Biochemist: The starting design is a nanobody against a MORN repeat protein from Flavobacteriaceae, possibly one domain of it.

Target: MNQSIIRPEKIRVDIENLEYWKTGTYTGVDYKYNGKPFTGFAVLGYYNNGQIEGEWEYHDGEKLGWEIDYYENGNIKEKTLTYGATSIVFYEYDEQGNIIDHGFVAPKTIYNECARLIGMQEIEEDD

Starting binder: EVQLVESGGGVVQPGGSLRLSCVASRIIFQYVTMAWYRQTPGNQRDWLATIRPNGRASYADSVKGRFTVSRDNAKNTVYLQMNSLRPEDTALYYCRDRGYDYWGQGTLVTVSS

This is the structural model for those sequences.
């Protein structure tokens, strides 16, 4: 019986194991994995206890989705929704998981474009 | 290509101040999160500060209250104001473009008598 992972949004690959594809002026470095445009999380490093320090989400080879930084205890330190090179919204947390800051740093129209691409709920745009 | 050019490093006495600059080219700077790091020989780069497109900033505990990061989107520039410098602040200082994951070549800060 095939025991393959059926949760592709949770696939993680160390960034040094991704295959350079191209560098776009707008999107940054795009990657392939096993000869195909990468979809998943690129892991940027580990703490000494094996906890992931940070990871960046990719969709069809492009940096698109969440950048997530972790505390050594495994709790999220910061997550930032990105679309290519654009930072859209961030959430910053303390070590106990409480939000200490958050907000949009790009227009909500850019947020909704990203949401459509990765299947998140769109938000109402202001007048 | 995207380039990041740090400047403003130099030699300063303990307790002194320096202002570092990082000029970015060929990026959509107004929407890119930028960060400052430093590195001493034989060690990993240490994160110091992050500044988001809207000017909101985060700091490492080791520099909170002494360093201030700021940005000027019209000049594609991020700054690091460093006050109350200590000998342990001696390092090569880098800016980082989180959106493109590019690094500058660094600017040297030496804190000594």

How does it sit?

Structural biologist: Every structure and binding outcome here is a prediction from modeled complexes, not a measurement. Numbering is sequential, with no antibody scheme. The binder's CDR1 loop hydrogen-bonds to target S87, CDR2 lies against target F90 and V105 and pairs with nearby acids, and CDR3 reaches target W56, A85 and the acidic E67, D69 and E78.

Biochemist: Assume R98K is introduced in CDR3. Is binding predicted to drop?

Structural biologist: No, it's predicted to rise. Arginine forms salt bridges with target E67, D69 and E78 and a backbone hydrogen bond to K63. Lysine keeps just the D69 bridge here, so the contacts don't explain the gain. This design becomes the parent sequence, the base for further swaps.

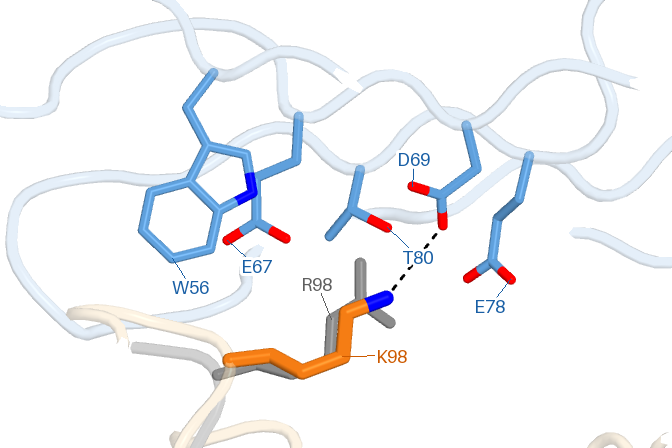
R98K beside target E67, D69 and E78, with the old side chain gray, the new one orange and target residues blue. Dashes in these pictures mark polar contacts in a single prediction; the discussion ignores those that don't recur across predictions.

Biochemist: Does binding survive K98Y intact?

Structural biologist: No, predicted binding weakens sharply. Tyrosine lacks the charge that pairs lysine with target D69, and the binder has no reliable pose. Lysine stays.

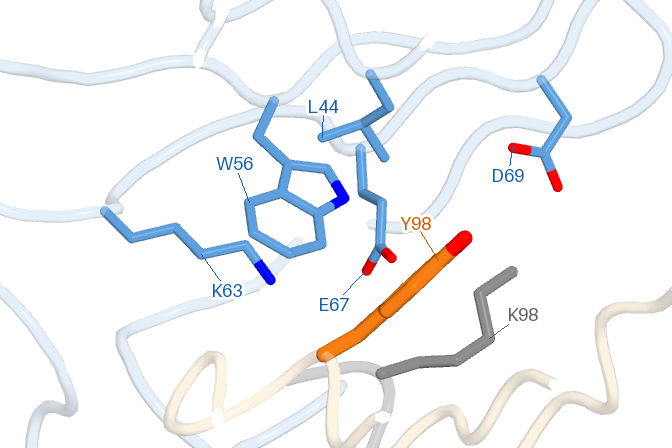
K98Y near target K63, E67 and D69.

Biochemist: What's the effect of G99R, next door?

Structural biologist: Negative, strongly so in the prediction. Glycine only grazes target W56, K63, G84 and A85. Arginine may not fit there, though its complex is too uncertain to read.

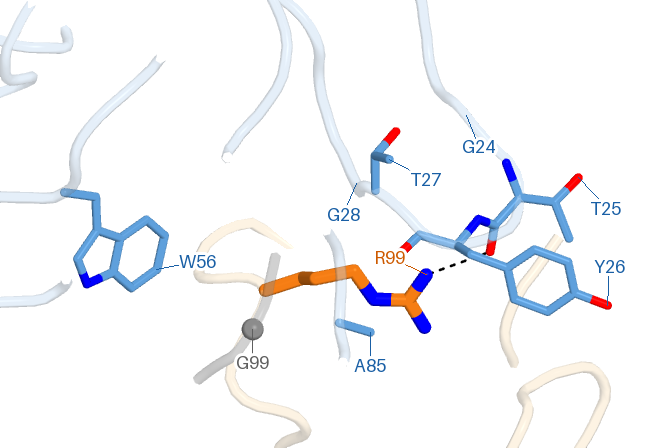
G99R near target G28, W56 and A85.

Biochemist: Suppose K98Q goes in. Is binding predicted to fall?

Structural biologist: Yes, it's predicted to fall steeply, with no dependable placement. Glutamine is long and polar but neutral, which suggests that target D69 needs a charged partner.

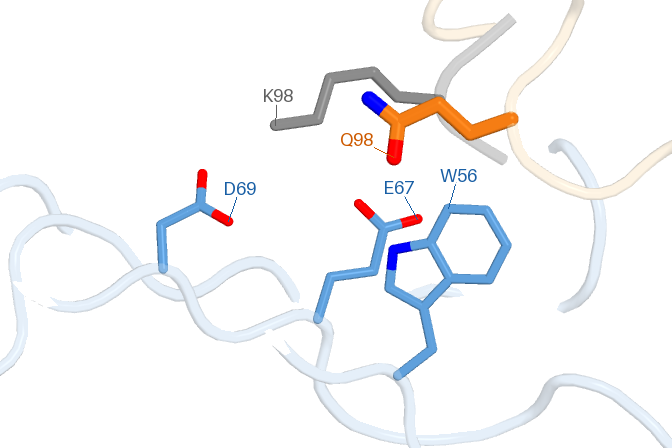
K98Q with target W56, E67 and D69.

Biochemist: Does binding come through G99P intact?

Structural biologist: No, it's expected to weaken greatly. Glycine's light contacts give way to an unsettled pose. Proline adds bulk and restricts the backbone, and either could upset this loop.

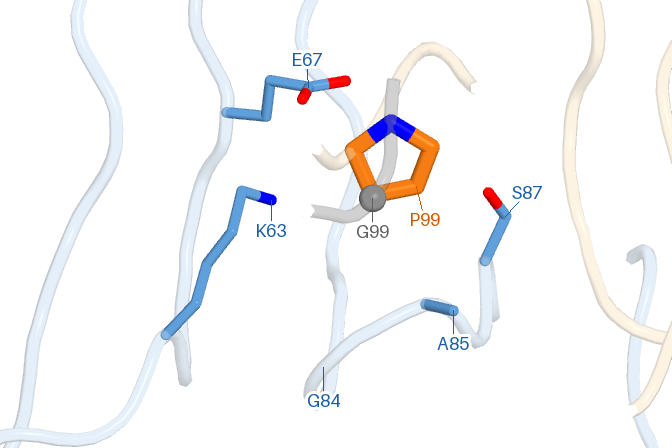
G99P beside target K63, G84 and A85.

Biochemist: What does D101N in the binder's CDR3 do?

Structural biologist: Helps, by the prediction. Both residues rest against target W56, so a neutral amide may suit that aromatic surface better than a similarly sized acid. N101 joins the parent sequence.

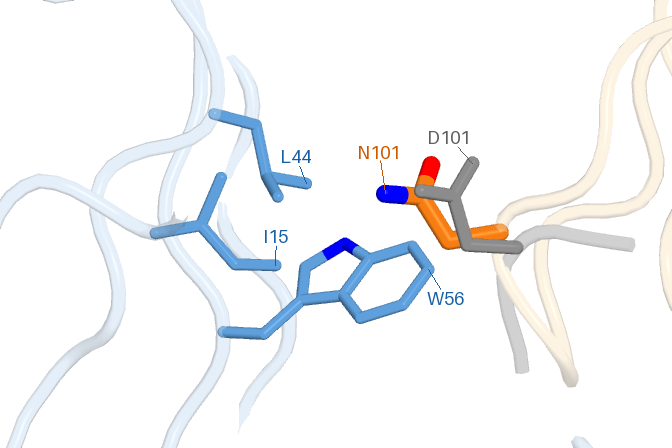
D101N near target I15, L44 and W56.

Biochemist: Assume G99I is introduced. Is binding predicted to drop?

Structural biologist: Yes, a large drop is predicted. Isoleucine presses on target A85, which glycine only brushes, while binder Y100 loses its own A85 contact. The branched side chain seems to crowd its neighbor.

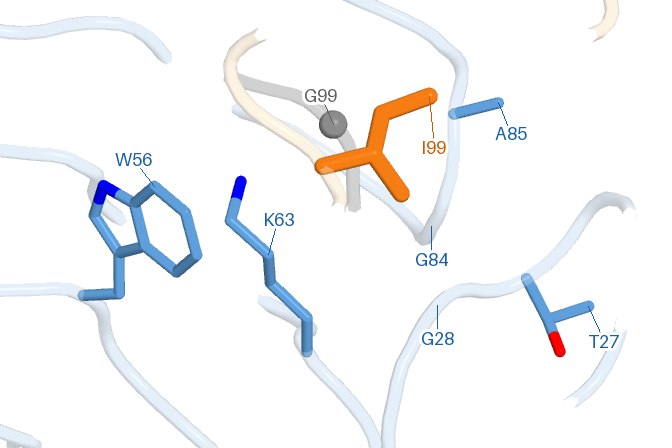
G99I among target W56, G84 and A85.

Biochemist: Does binding survive P53Y in CDR2?

Structural biologist: No, modeled binding is much weaker. Proline nestles against target S87 and V105, whereas tyrosine yields no trustworthy pose. Proline's compact ring may help shape the loop.

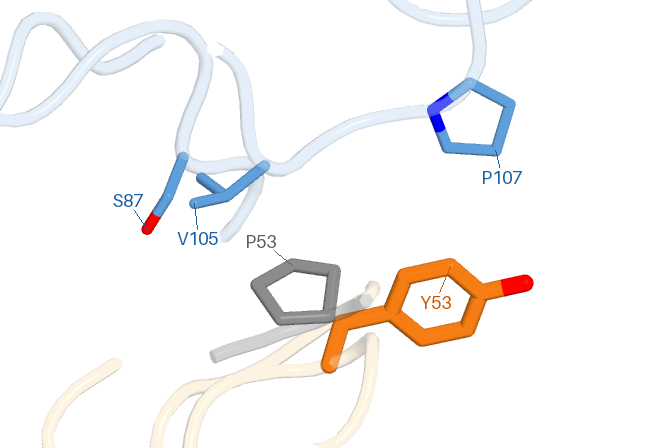
P53Y with target S87, V105 and P107.

Biochemist: And the effect of neighboring N54L?

Structural biologist: Negative, by a wide predicted margin. Asparagine leans on target V105. Leucine might seem a natural partner for valine, but the pose becomes uncertain, leaving the cause unclear.

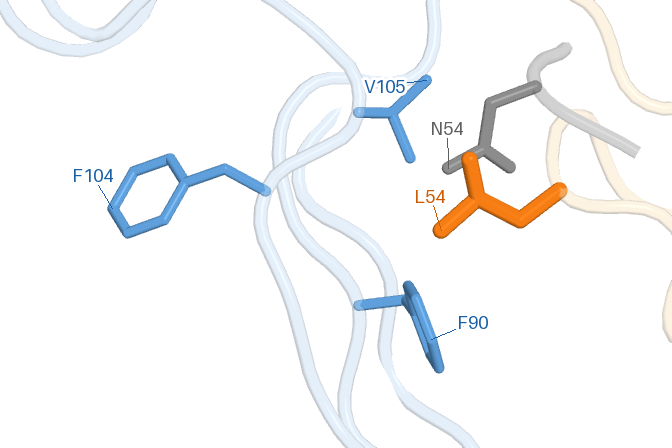
N54L near target F90, F104 and V105.

Biochemist: Suppose CDR1 takes I28N. Is binding predicted to drop?

Structural biologist: No, it's predicted to improve. Both side chains lie against Y26 in a target loop, so the contact itself offers no explanation. The parent sequence now carries N28, K98 and N101.

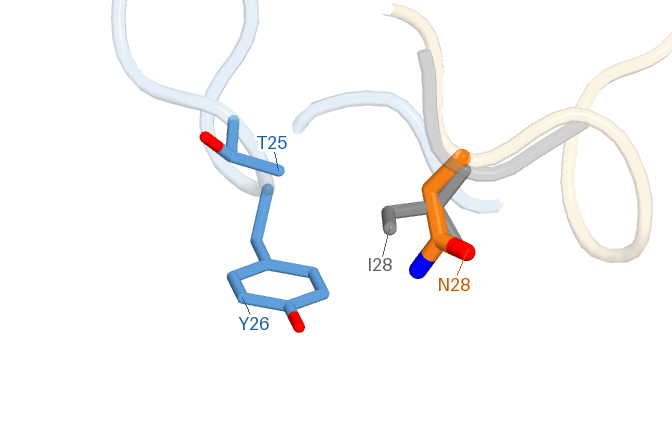
I28N beside target T25 and Y26.

Biochemist: Does binding survive Y100P in CDR3 intact?

Structural biologist: No, computed binding weakens severely. Tyrosine hydrogen-bonds to the target's T25 backbone and covers T25, G28 and A85; proline merely skims V29. Binder Y31 gains contact with target A106 and P107, but binder N28 leaves target Y26, and the binder's framework Q44 leaves target Y46 and Y47. The whole nanobody appears to shift.

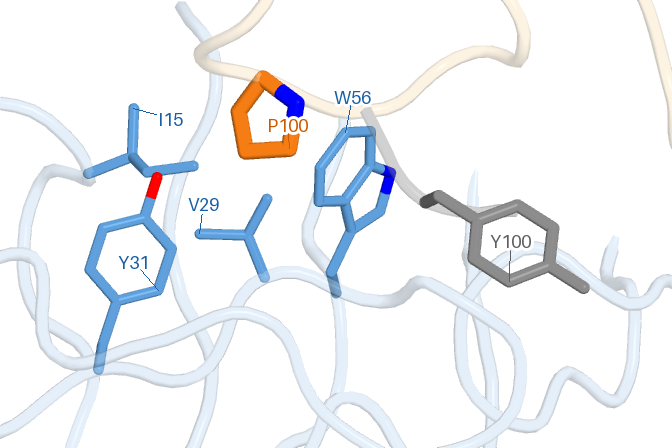
Y100P near target V29 and W56, with the old binder laid onto the new pose.

Biochemist: What's the effect of G99A?

Structural biologist: Negative, with a large predicted loss. Alanine sits more firmly on target A85, but binder K98 and Q44 lose hydrogen bonds to target K63 and N48, respectively, and binder Y100 stops packing against target T25. Even a methyl group seems too much.

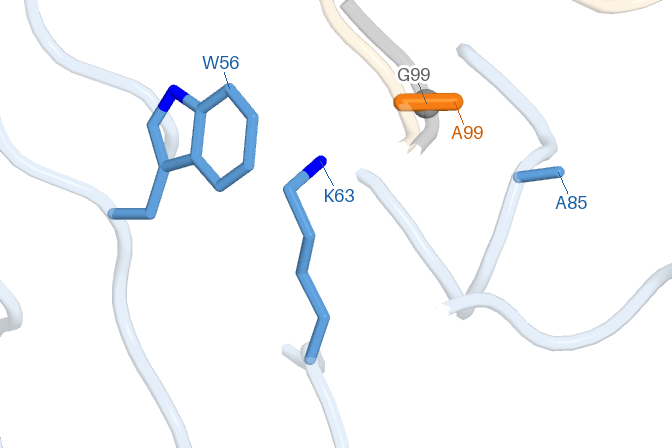
G99A with target W56, K63 and A85.

Biochemist: Assume R96K is introduced in CDR3. Is binding predicted to drop?

Structural biologist: No, it's predicted to stay about level. Arginine hardly reaches target L44 and W56, and lysine just brushes W56, so little seems at stake. The parent sequence keeps R96.

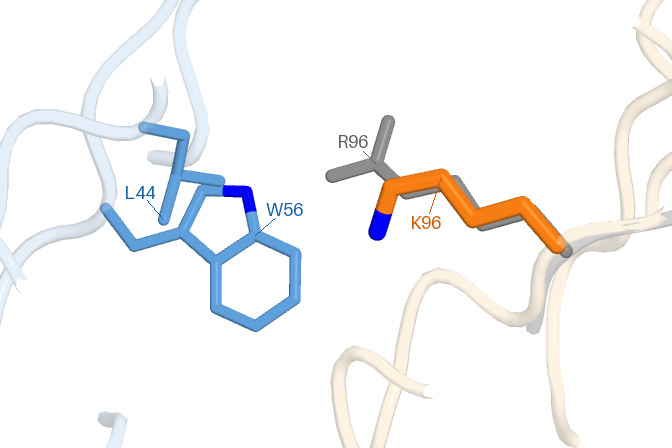
R96K near target L44 and W56.

Biochemist: Does binding hold up under P53L?

Structural biologist: No, it's predicted to weaken greatly. Leucine meets target S87 and V105 just as proline does, so contacts don't account for it. As with tyrosine, losing proline's backbone constraint may matter.

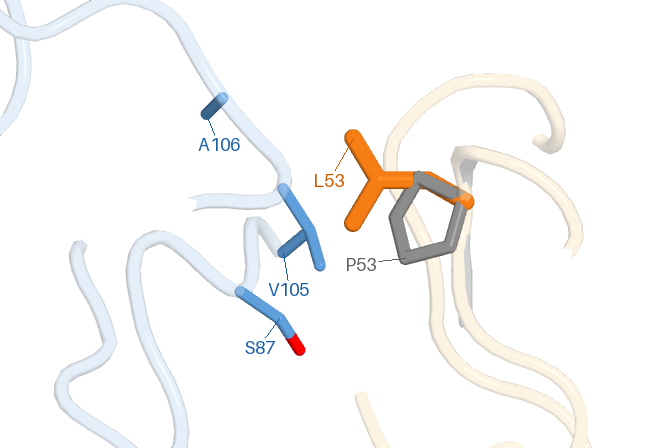
P53L beside target S87, V105 and A106.

Biochemist: What's the effect of K98Y on the current parent sequence?

Structural biologist: Negative, again heavily so in the prediction. Lysine now bridges to target E67 and D69, with a backbone hydrogen bond to K63. Tyrosine gives no credible pose, consistent with a need for positive charge.

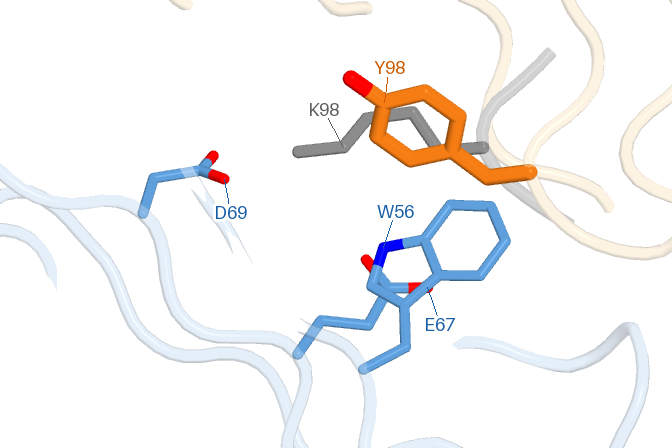
K98Y with target W56, E67 and D69.

Biochemist: Suppose N101E goes in. Is binding predicted to fall?

Structural biologist: Yes, it's predicted to fall a long way. Glutamate keeps target W56, adds V29 and hydrogen-bonds to the target's Y31, but binder Q44 loses target Y46, Y47 and N48. Local gains may come at a cost elsewhere.

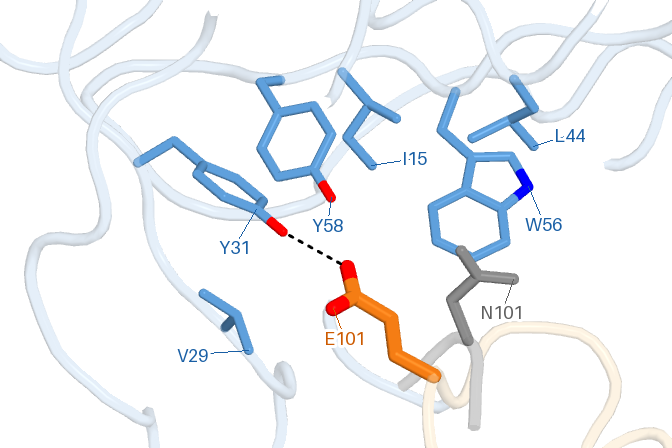
N101E among target V29, Y31 and W56.

Biochemist: Does binding survive T33V in CDR1 intact?

Structural biologist: No, modeled binding is far weaker. Valine has threonine's shape without its hydroxyl, and the hydrogen bond to target S87 disappears, as does binder P53's packing there. That hydroxyl probably helps anchor the region.

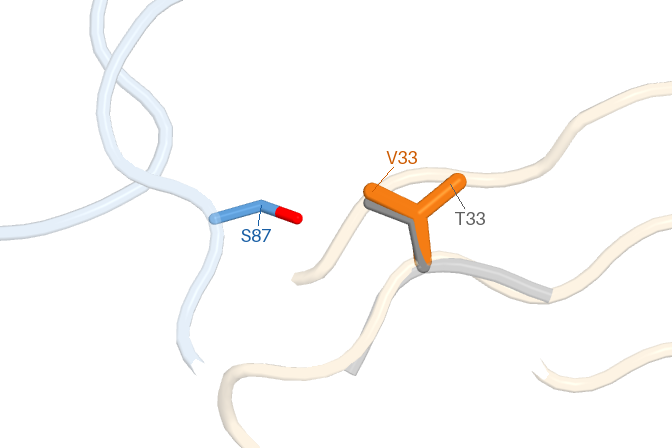
T33V beside target S87.

Biochemist: What's the effect of N101F?

Structural biologist: Negative, and the predicted loss is large. Phenylalanine still lies against target W56, but binder Q44 loses target Y46, Y47 and N48. As with glutamate, a bigger side chain may pull the framework out of place.

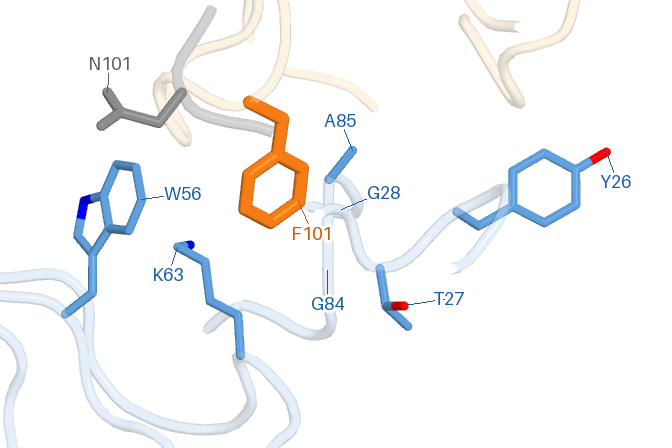
N101F near target G28, W56 and A85.

Biochemist: Which design comes out best overall?

Structural biologist: The one combining I28N, R98K and D101N. It's predicted to bind far better than the starting design, with moderate confidence in the modeled interface.

Final binder: EVQLVESGGGVVQPGGSLRLSCVASRINFQYVTMAWYRQTPGNQRDWLATIRPNGRASYADSVKGRFTVSRDNAKNTVYLQMNSLRPEDTALYYCRDKGYNYWGQGTLVTVSS

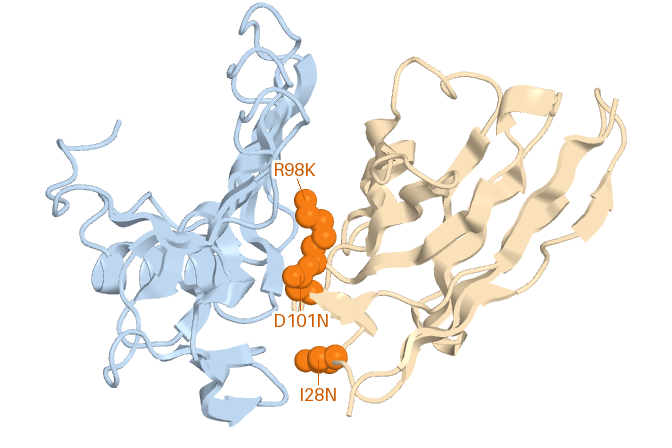
The final complex, with the target pale blue, the binder pale orange and the side chains from I28N, R98K and D101N as orange spheres.

Biochemist: So what does this target want from a binder?

Structural biologist: In CDR3, the predictions favor a positive charge at 98, preferably lysine, facing target E67 and D69, then glycine at 99, tyrosine at 100 across target T25, G28 and A85, and a small neutral amide at 101 against target W56. In the other loops, they favor asparagine at 28 on target Y26, threonine's hydroxyl at 33 for target S87, and proline at 53 and asparagine at 54 against target V105.

Binder R52 and R56 also pair with target acids, binder Y31 and S58 hydrogen-bond to target S87 and E92, respectively, and framework Q44 holds the target's Y46 to N48 loop, though no swap tests these directly.

The predictions argue against neutralizing binder position 98, adding a side chain at 99, putting proline at 100, enlarging 101, removing the hydroxyl at 33, or placing bulky hydrophobic residues at 53 or 54.